User: The target is a rhodanese-related sulfurtransferase from Mucilaginibacter.

Target sequence: MSLLTELLLSPGTVVVDVRSPEEFNSGHAEASINIPLNELNTRLEELKQMKNIILCCASGMRSQMASQLLKQYGIDCCDGGSWVTIKNYSMN

Starting nanobody, numbered sequentially along the chain: QLQLVESGGGLVQAGGSMRLSCAASGSVSGYYMGWHRQAPGKQRELVAAIAGDVTVYDDSVKGRFTISRDNTKNTVYLQMNSLKVEDTAVYYCARDDQSPRGLNYWGQGTQVTVSS

Folding the sequences together gives this model.
């Protein structure tokens, strides 16, 4: 079992989708929340209250950037890559 | 199809400076724009990225490199100062496609060579 799948099973884990609201509304992983990449730095206090953060996006490029951003602010997180991959793990 | 064209690369001595430009055929405003690099025999790695007012940098370039953009010119820049031999690589500009397919746009790359 990968680290990502172990985190998805952990209580209190929050999947944060960093895509645009339009992308999110057209389809997203179950129970994920949308915080667009360009808003992350204005919502750091909210993010700090989360126990385990898994970041996702469409291709993995934005989630990679989001991961580095949160780590720069001392917020532990995991780059989960594509939201489709996250959704598929949750259905298995 | 969006096109990205990098320019500004070349030969520079260690300790020198260089500015790379990435001209886009469409908007860069509101998109993820990133600089990646690939040294011979190595994997392509993220160097710097900008989205909105947020920027990130690889630890190896922090304090030396600055990413910026000019939305009116649809251009993204990478200012590289205090260059080191290990910065030698092909530098690529990228934009996130922001589509369900998860495709990205990449430029052709520009060579940066840092000599000692």
């Amino acid at each position: 079992m990968s680290l990502l799948t172990e985190l998805l099973l952990s209580p209190g884990t929050v999947v944060v989708d960093v895509r645009s609201p339009e992308e999110f509304n057209s389809g997203h992983a179950e129970a994920s929340i949308n915080i667009p990449l360009n808003e992350l730095n204005t919502r750091l206090e909210e993010l700090k209250q989360m126990k385990n953060i898994i970041l996702c996006c469409a291709s993995g490029m934005r989630s990679q950037m989001a991961s580095q951003l949160l780590k720069q602010y001392g917020i532990d997180c995991c780059d989960g890559g594509s939201w489709v991959t996250i959704k598929n793990y949750s259905m298995n | 199809q969006l096109q990205l064209v990098e320019s500004g690369g070349g030969l520079v001595q260690a300790g020198g400076s260089m500015r790379l430009s990435c001209a886009a055929s469409g908007s860069v405003s509101g998109y993820y724009m990133g600089w990646h690099r690939q040294a011979p025999g190595k994997q392509r790695e993220l160097v710097a990225a900008i989205a909105g007012d947020v920027t990130v940098y690889d630890d190896s370039v922090k304090g030396r490199f600055t990413i910026s953009r000019d939305n009116t010119k649809n251009t993204v820049y990478l200012q590289m100062n205090s260059l080191k031999v290990e910065d030698t690589a092909v530098y690529y500009c990228a934009r996130d496609d922001q589509s369900p397919r998860g495709l990205n746009y990449w430029g052709q790359g520009t060579q940066v060579t840092v000599s000692s």

Expert: All structures and outcomes here come from computer prediction, with nothing measured in a lab.

User: The first round is Ser99Gly in the binder's CDR3, where serine only grazes target Glu23 and Ala58. What happens?

Expert: Predicted binding is essentially unchanged, so the starting design remains the incumbent. Glycine just brushes target Glu23, and the serine side chain probably contributes little.

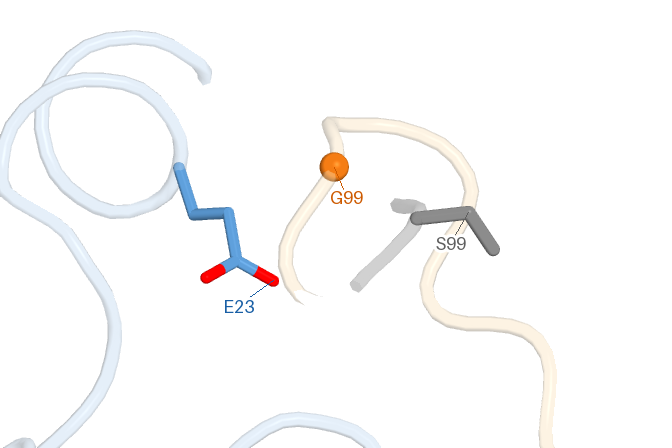
Ser99Gly is shown near target Glu23, with the old binder laid onto the new pose, the old side chain gray, the new residue orange and the target blue. The close-ups each come from a single predicted structure, whose polar contacts are dashed; the text goes by what most predictions agree on, which may be fewer bonds.

User: What about Ala51Tyr + Gln98Glu? Ala51 in CDR2 rests on target Leu37 and Met65, and Gln98 in CDR3 lies against target Arg62.

Expert: The modelled interface improves, and this becomes the incumbent. Tyr51 keeps alanine's contacts and also reaches target Asn38 and Arg62. Glu98 forms a salt bridge with that arginine, though it also meets the target's like-charged Glu23, and binder Val54 loses target Asn41. Broader packing and charge pairing may both help, but this round cannot separate them.

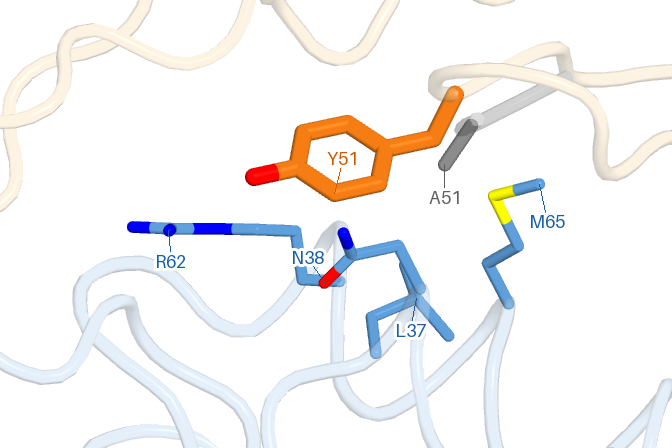
Ala51Tyr is shown with target Leu37, Asn38, Arg62 and Met65.

User: Asn104 in CDR3 hydrogen-bonds to target Ser59 and touches Met61. How does Asn104Asp compare?

Expert: It is level with the incumbent by the score and is not kept. Aspartate preserves both contacts, suggesting that either small polar group serves.

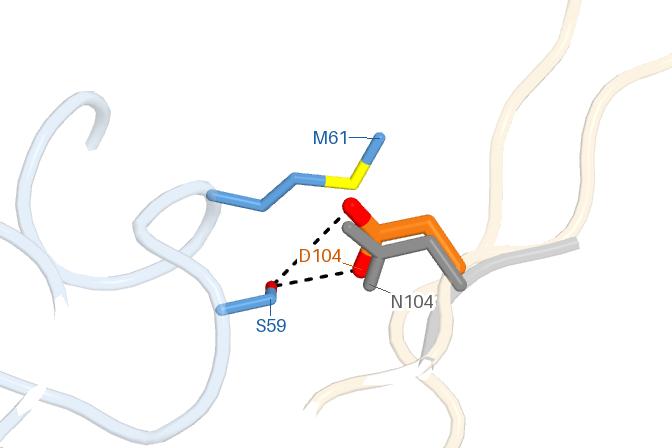
Asn104Asp appears beside target Ser59 and Met61.

User: And Tyr51Trp, replacing the ring that spans target Leu37, Asn38, Arg62 and Met65?

Expert: This is a far poorer predicted binder. Tryptophan keeps the other contacts but loses target Arg62, and binder Glu98 loses its packing and salt bridge there too. The larger ring may disturb the arrangement around the arginine.

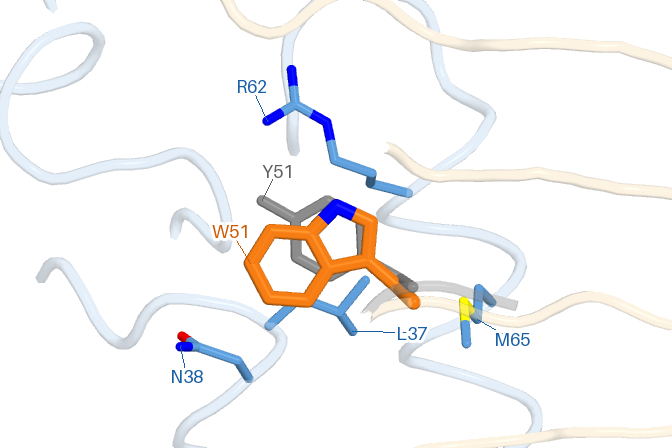
Tyr51Trp is drawn with target Leu37, Asn38, Arg62 and Met65.

User: Val54 in CDR2 sits against target Met65 and Leu69. What does Val54Met do?

Expert: The predicted effect is neutral, so valine stays. Methionine leaves target Met65, keeps Leu69 and reaches Leu37, Asn38 and Asn41. Meanwhile, target Arg62 loses its contact with binder Tyr51 and its salt bridge with Glu98, so gains and losses may cancel.

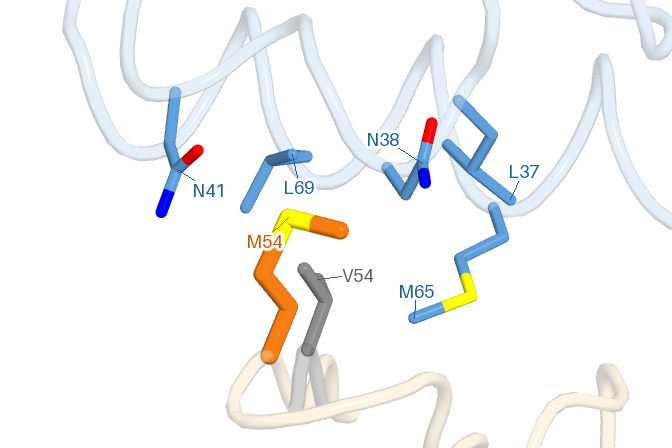
Val54Met is shown among target Leu37, Asn38, Asn41, Met65 and Leu69.

User: Next is Val56Ile + Ala94Arg. Val56 in CDR2 contacts target Met65, Gln68 and Leu69, while Ala94 in CDR3 meets target Met61.

Expert: The modelled interface deteriorates sharply. The binder shifts, Ile56 misses target Leu69, and Arg94 scarcely reaches target Met61. New hydrogen bonds form elsewhere, but binder Tyr32 loses target Arg62 and binder Leu46 loses target Gln64. A long, charged residue may fit badly beside the methionine, although neither substitution is tested alone.

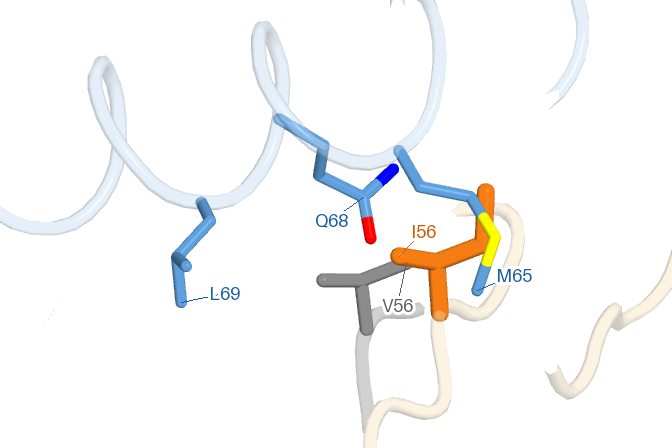
Val56Ile is pictured with target Met65, Gln68 and Leu69.

User: In CDR3, Asp96 forms a salt bridge with target Arg62, and Gly102 skims target Ala58 and Ser59. How does Asp96Phe + Gly102Ala fare?

Expert: It is predicted to bind much more weakly. No reliable placement emerges, so new contacts cannot be read. Losing the charge pair is a plausible cause, but the added bulk or a loop that needs glycine could also matter.

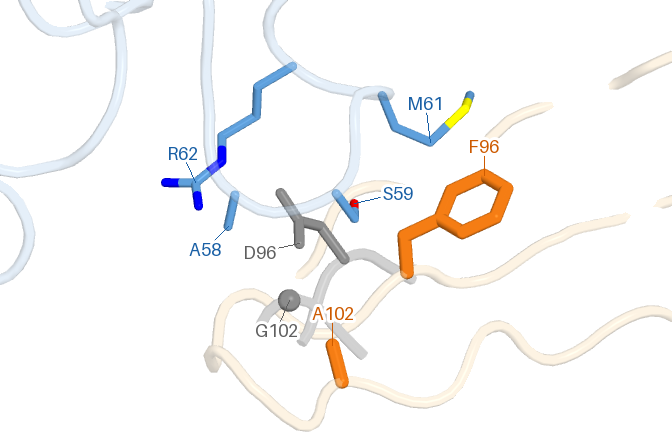
Asp96Phe + Gly102Ala is shown with target Ala58, Ser59, Met61 and Arg62.

User: Tyr32 in CDR1 lies across target Met61, Arg62 and Met65. What comes of Tyr32Trp?

Expert: The variant is inferior by the score. Tryptophan retains both methionines but loses the arginine, and binder Tyr51, Val56 and Ala94 lose target Asn38, Leu69 and Met61, respectively. The wider ring probably nudges its neighbours out of place.

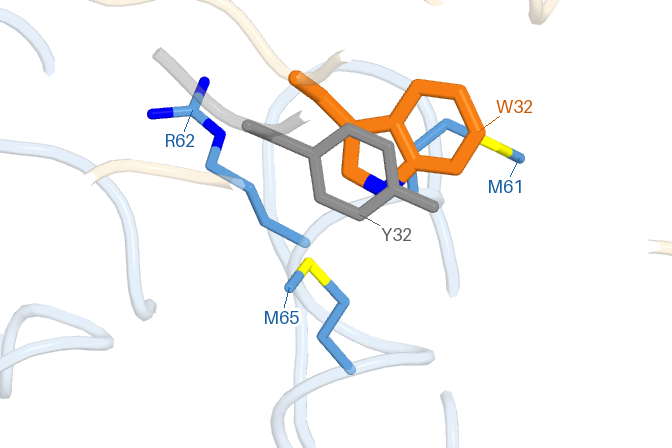
Tyr32Trp appears with target Met61, Arg62 and Met65.

User: What about Val56Ala + Glu98Gly? The valine touches target Met65, Gln68 and Leu69, and the glutamate pairs with target Arg62 beside Glu23.

Expert: The predicted effect is negative. Ala56 reaches only target Met65, and Gly98 has no salt bridge and little contact. Either reduced packing or the missing charge could be responsible.

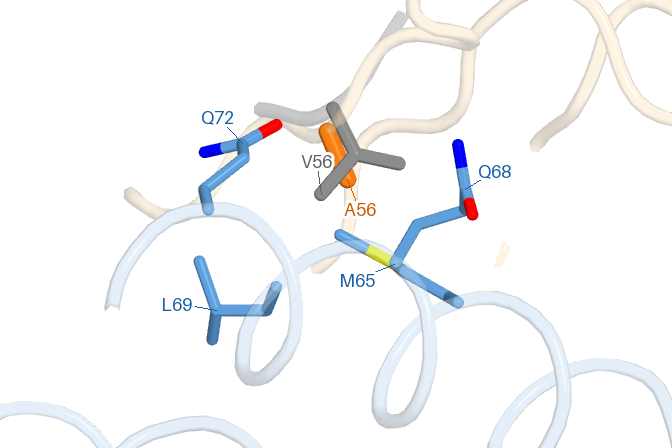
Val56Ala is drawn with target Met65, Gln68, Leu69 and Gln72.

User: Ala49 in CDR2 rests against target Met65. What happens with Ala49Leu?

Expert: Predicted binding is far weaker. The model cannot settle on a trustworthy complex, so contacts offer no explanation, though the space beside the methionine may be too tight for leucine.

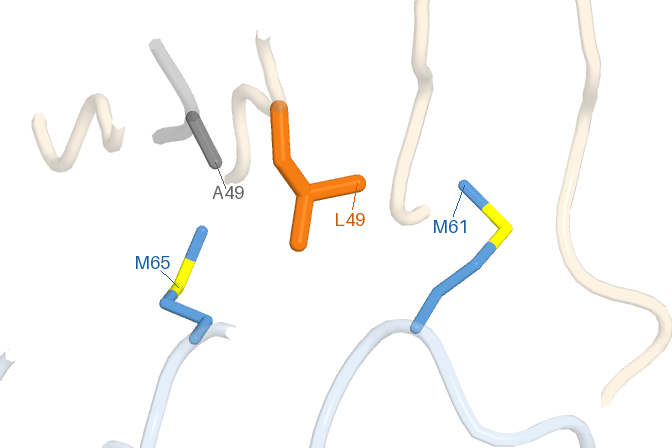
Ala49Leu is shown beside target Met61 and Met65.

User: How about Tyr32Ile, at the ring covering target Met61, Arg62 and Met65?

Expert: That gives a much poorer predicted binder. Isoleucine trades target Met61 for Leu37, while binder Tyr51, Val54 and Ala94 lose target Arg62, Met65 and Met61, respectively. Hydrophobic character alone seems insufficient without tyrosine's shape.

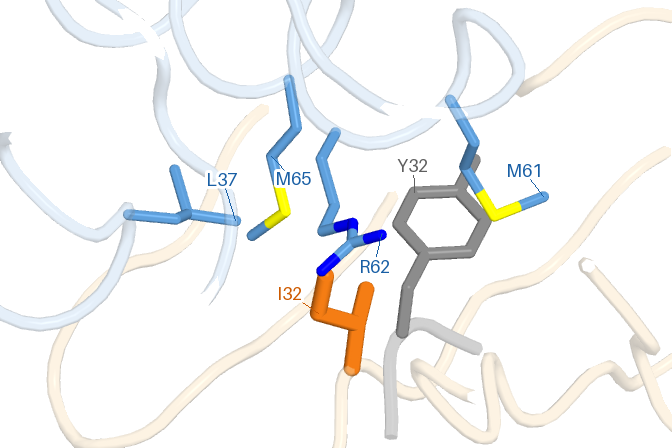
Tyr32Ile appears among target Leu37, Met61, Arg62 and Met65.

User: Asp58 in CDR2 makes only glancing contact with target Gln68. Does Asp58Lys matter?

Expert: The modelled interface is about as good as before, and the incumbent stands. Lysine is just as peripheral, which probably explains why reversing the charge is tolerated.

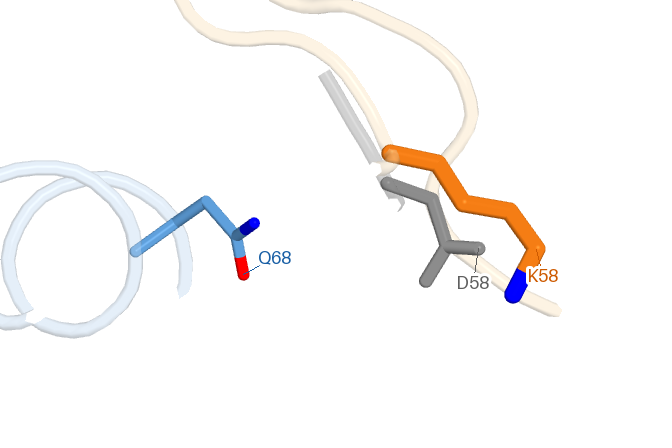
Asp58Lys is pictured near target Gln68.

User: Tyr51Asp changes the residue lying on target Leu37, Asn38, Arg62 and Met65. What is the result?

Expert: It is predicted to bind more weakly. Aspartate holds only target Leu37 and Met65 and forms no salt bridge with Arg62, which also parts from binder Glu98. As with tryptophan, this suggests that tyrosine helps support that charge pair.

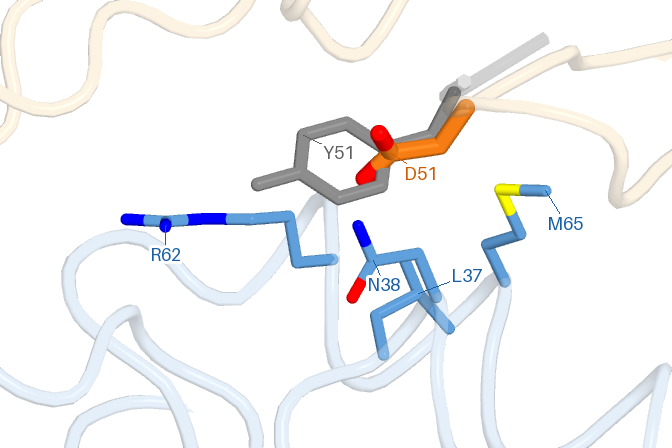
Tyr51Asp is shown with target Leu37, Asn38, Arg62 and Met65.

User: And Ala49Ile + Asn104Gln? The alanine touches target Met65, while the asparagine hydrogen-bonds to target Ser59 and meets Met61.

Expert: The predicted effect is strongly negative. In a shifted pose, Ile49 touches both methionines, and Gln104 keeps the hydrogen bond but leaves target Met61. Binder Tyr32 also loses that methionine, binder Tyr51 loses target Leu37 and Asn38, and binder Asp96 nears the target's like-charged Glu23. Crowding at position 49 would fit the leucine result, but glutamine may contribute.

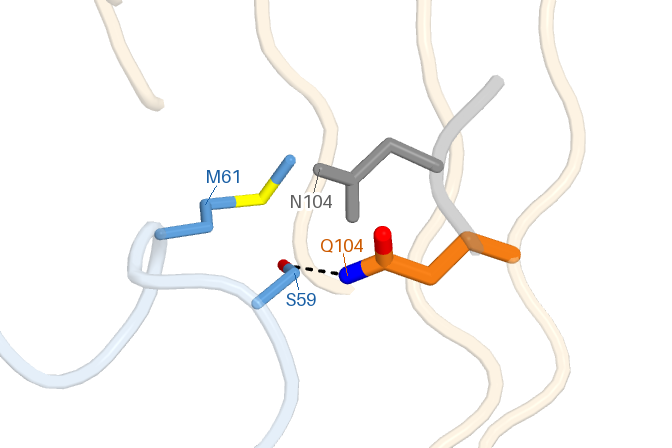
Asn104Gln is drawn beside target Ser59 and Met61.

User: What of Val56Ala + Glu98Ala, replacing the valine on target Met65, Gln68 and Leu69 and the glutamate paired with Arg62?

Expert: The modelled interface deteriorates. Ala56 again holds only target Met65, and Ala98 merely grazes target Ser20, Glu23 and Arg62. Binder Lys62 gains target Gln72, while binder Tyr51 loses target Asn38. Since alanine and glycine at 98 fare alike, the shared losses of packing and charge are the likely cause.

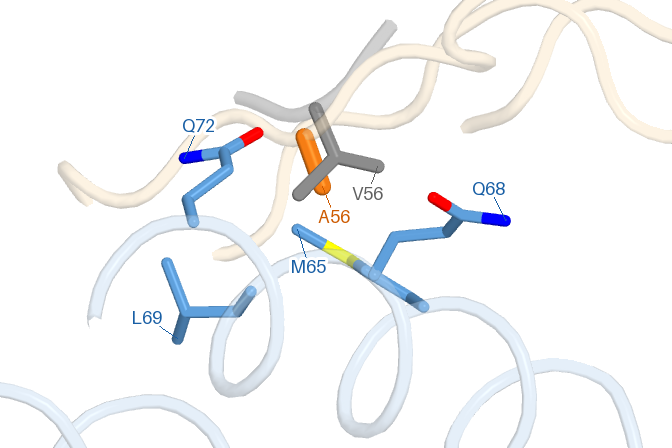
Val56Ala appears with target Met65, Gln68, Leu69 and Gln72.

User: What does Val56Leu do at that same patch of target Met65, Gln68 and Leu69?

Expert: It is predicted to bind more tightly and becomes the incumbent. Leucine keeps those contacts, while in the binder's framework Leu46 gains target Met65 and Asp59 hydrogen-bonds to target Gln72. Its longer, differently branched side chain may seat the binder better along this helix.

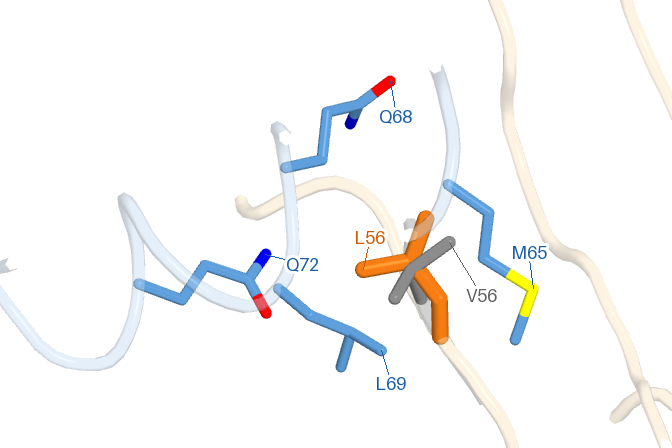
Val56Leu is shown with target Met65, Gln68, Leu69 and Gln72.

User: And Tyr32Gly, where tyrosine contacts target Met61, Arg62 and Met65?

Expert: By the score, it is far inferior to the new incumbent. Glycine makes only faint contact with target Met61. Binder Asp96 gains hydrogen bonds to the target backbone, but binder Leu46 loses target Met65, and binder Tyr57 and Asp59 lose their hydrogen bonds to target Gln72. The ring appears to brace the wider interface.

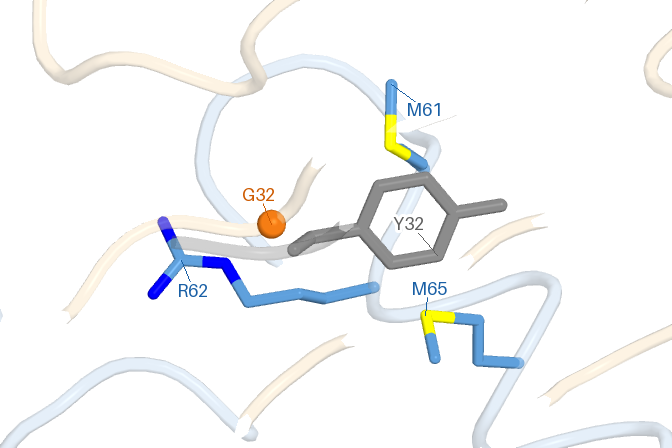
Tyr32Gly is pictured with target Met61, Arg62 and Met65.

User: Which design is best overall?

Expert: The one carrying Ala51Tyr + Val56Leu + Gln98Glu, a far better predicted binder than the start, with a confidently modelled interface.

Its sequence is: QLQLVESGGGLVQAGGSMRLSCAASGSVSGYYMGWHRQAPGKQRELVAAIYGDVTLYDDSVKGRFTISRDNTKNTVYLQMNSLKVEDTAVYYCARDDESPRGLNYWGQGTQVTVSS

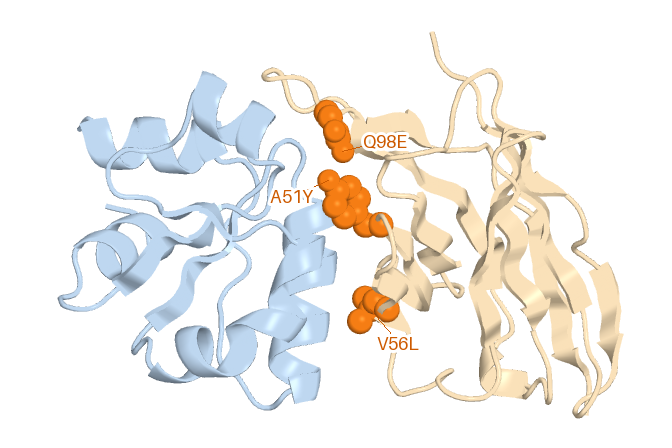
The whole final complex shows the target in pale blue and the binder in pale orange, with side chains that differ from the start as orange spheres.

User: What does this target want from a binder?

Expert: The predictions favor close packing around the target's helical Met61, Arg62 and Met65. On the binder, that means tyrosines at 32 and 51, leucine at 56 reaching toward target Gln68 and Leu69, and a small residue at 49 and possibly 94, with framework Leu46 and Trp106 also covering the methionines. They favor acidic side chains at binder 96 and 98 facing target Arg62, though neither is varied alone. Hydrogen bonds to target Gln72 from binder Asp59, Lys62 and the Tyr57 backbone complete the modelled site.

Binder positions 54, 58, 99 and 104 tolerate the single substitutions tried, without gain. The predictions argue against adding bulk at 49, swapping either tyrosine for something larger or smaller, and trimming 56 and 98 together.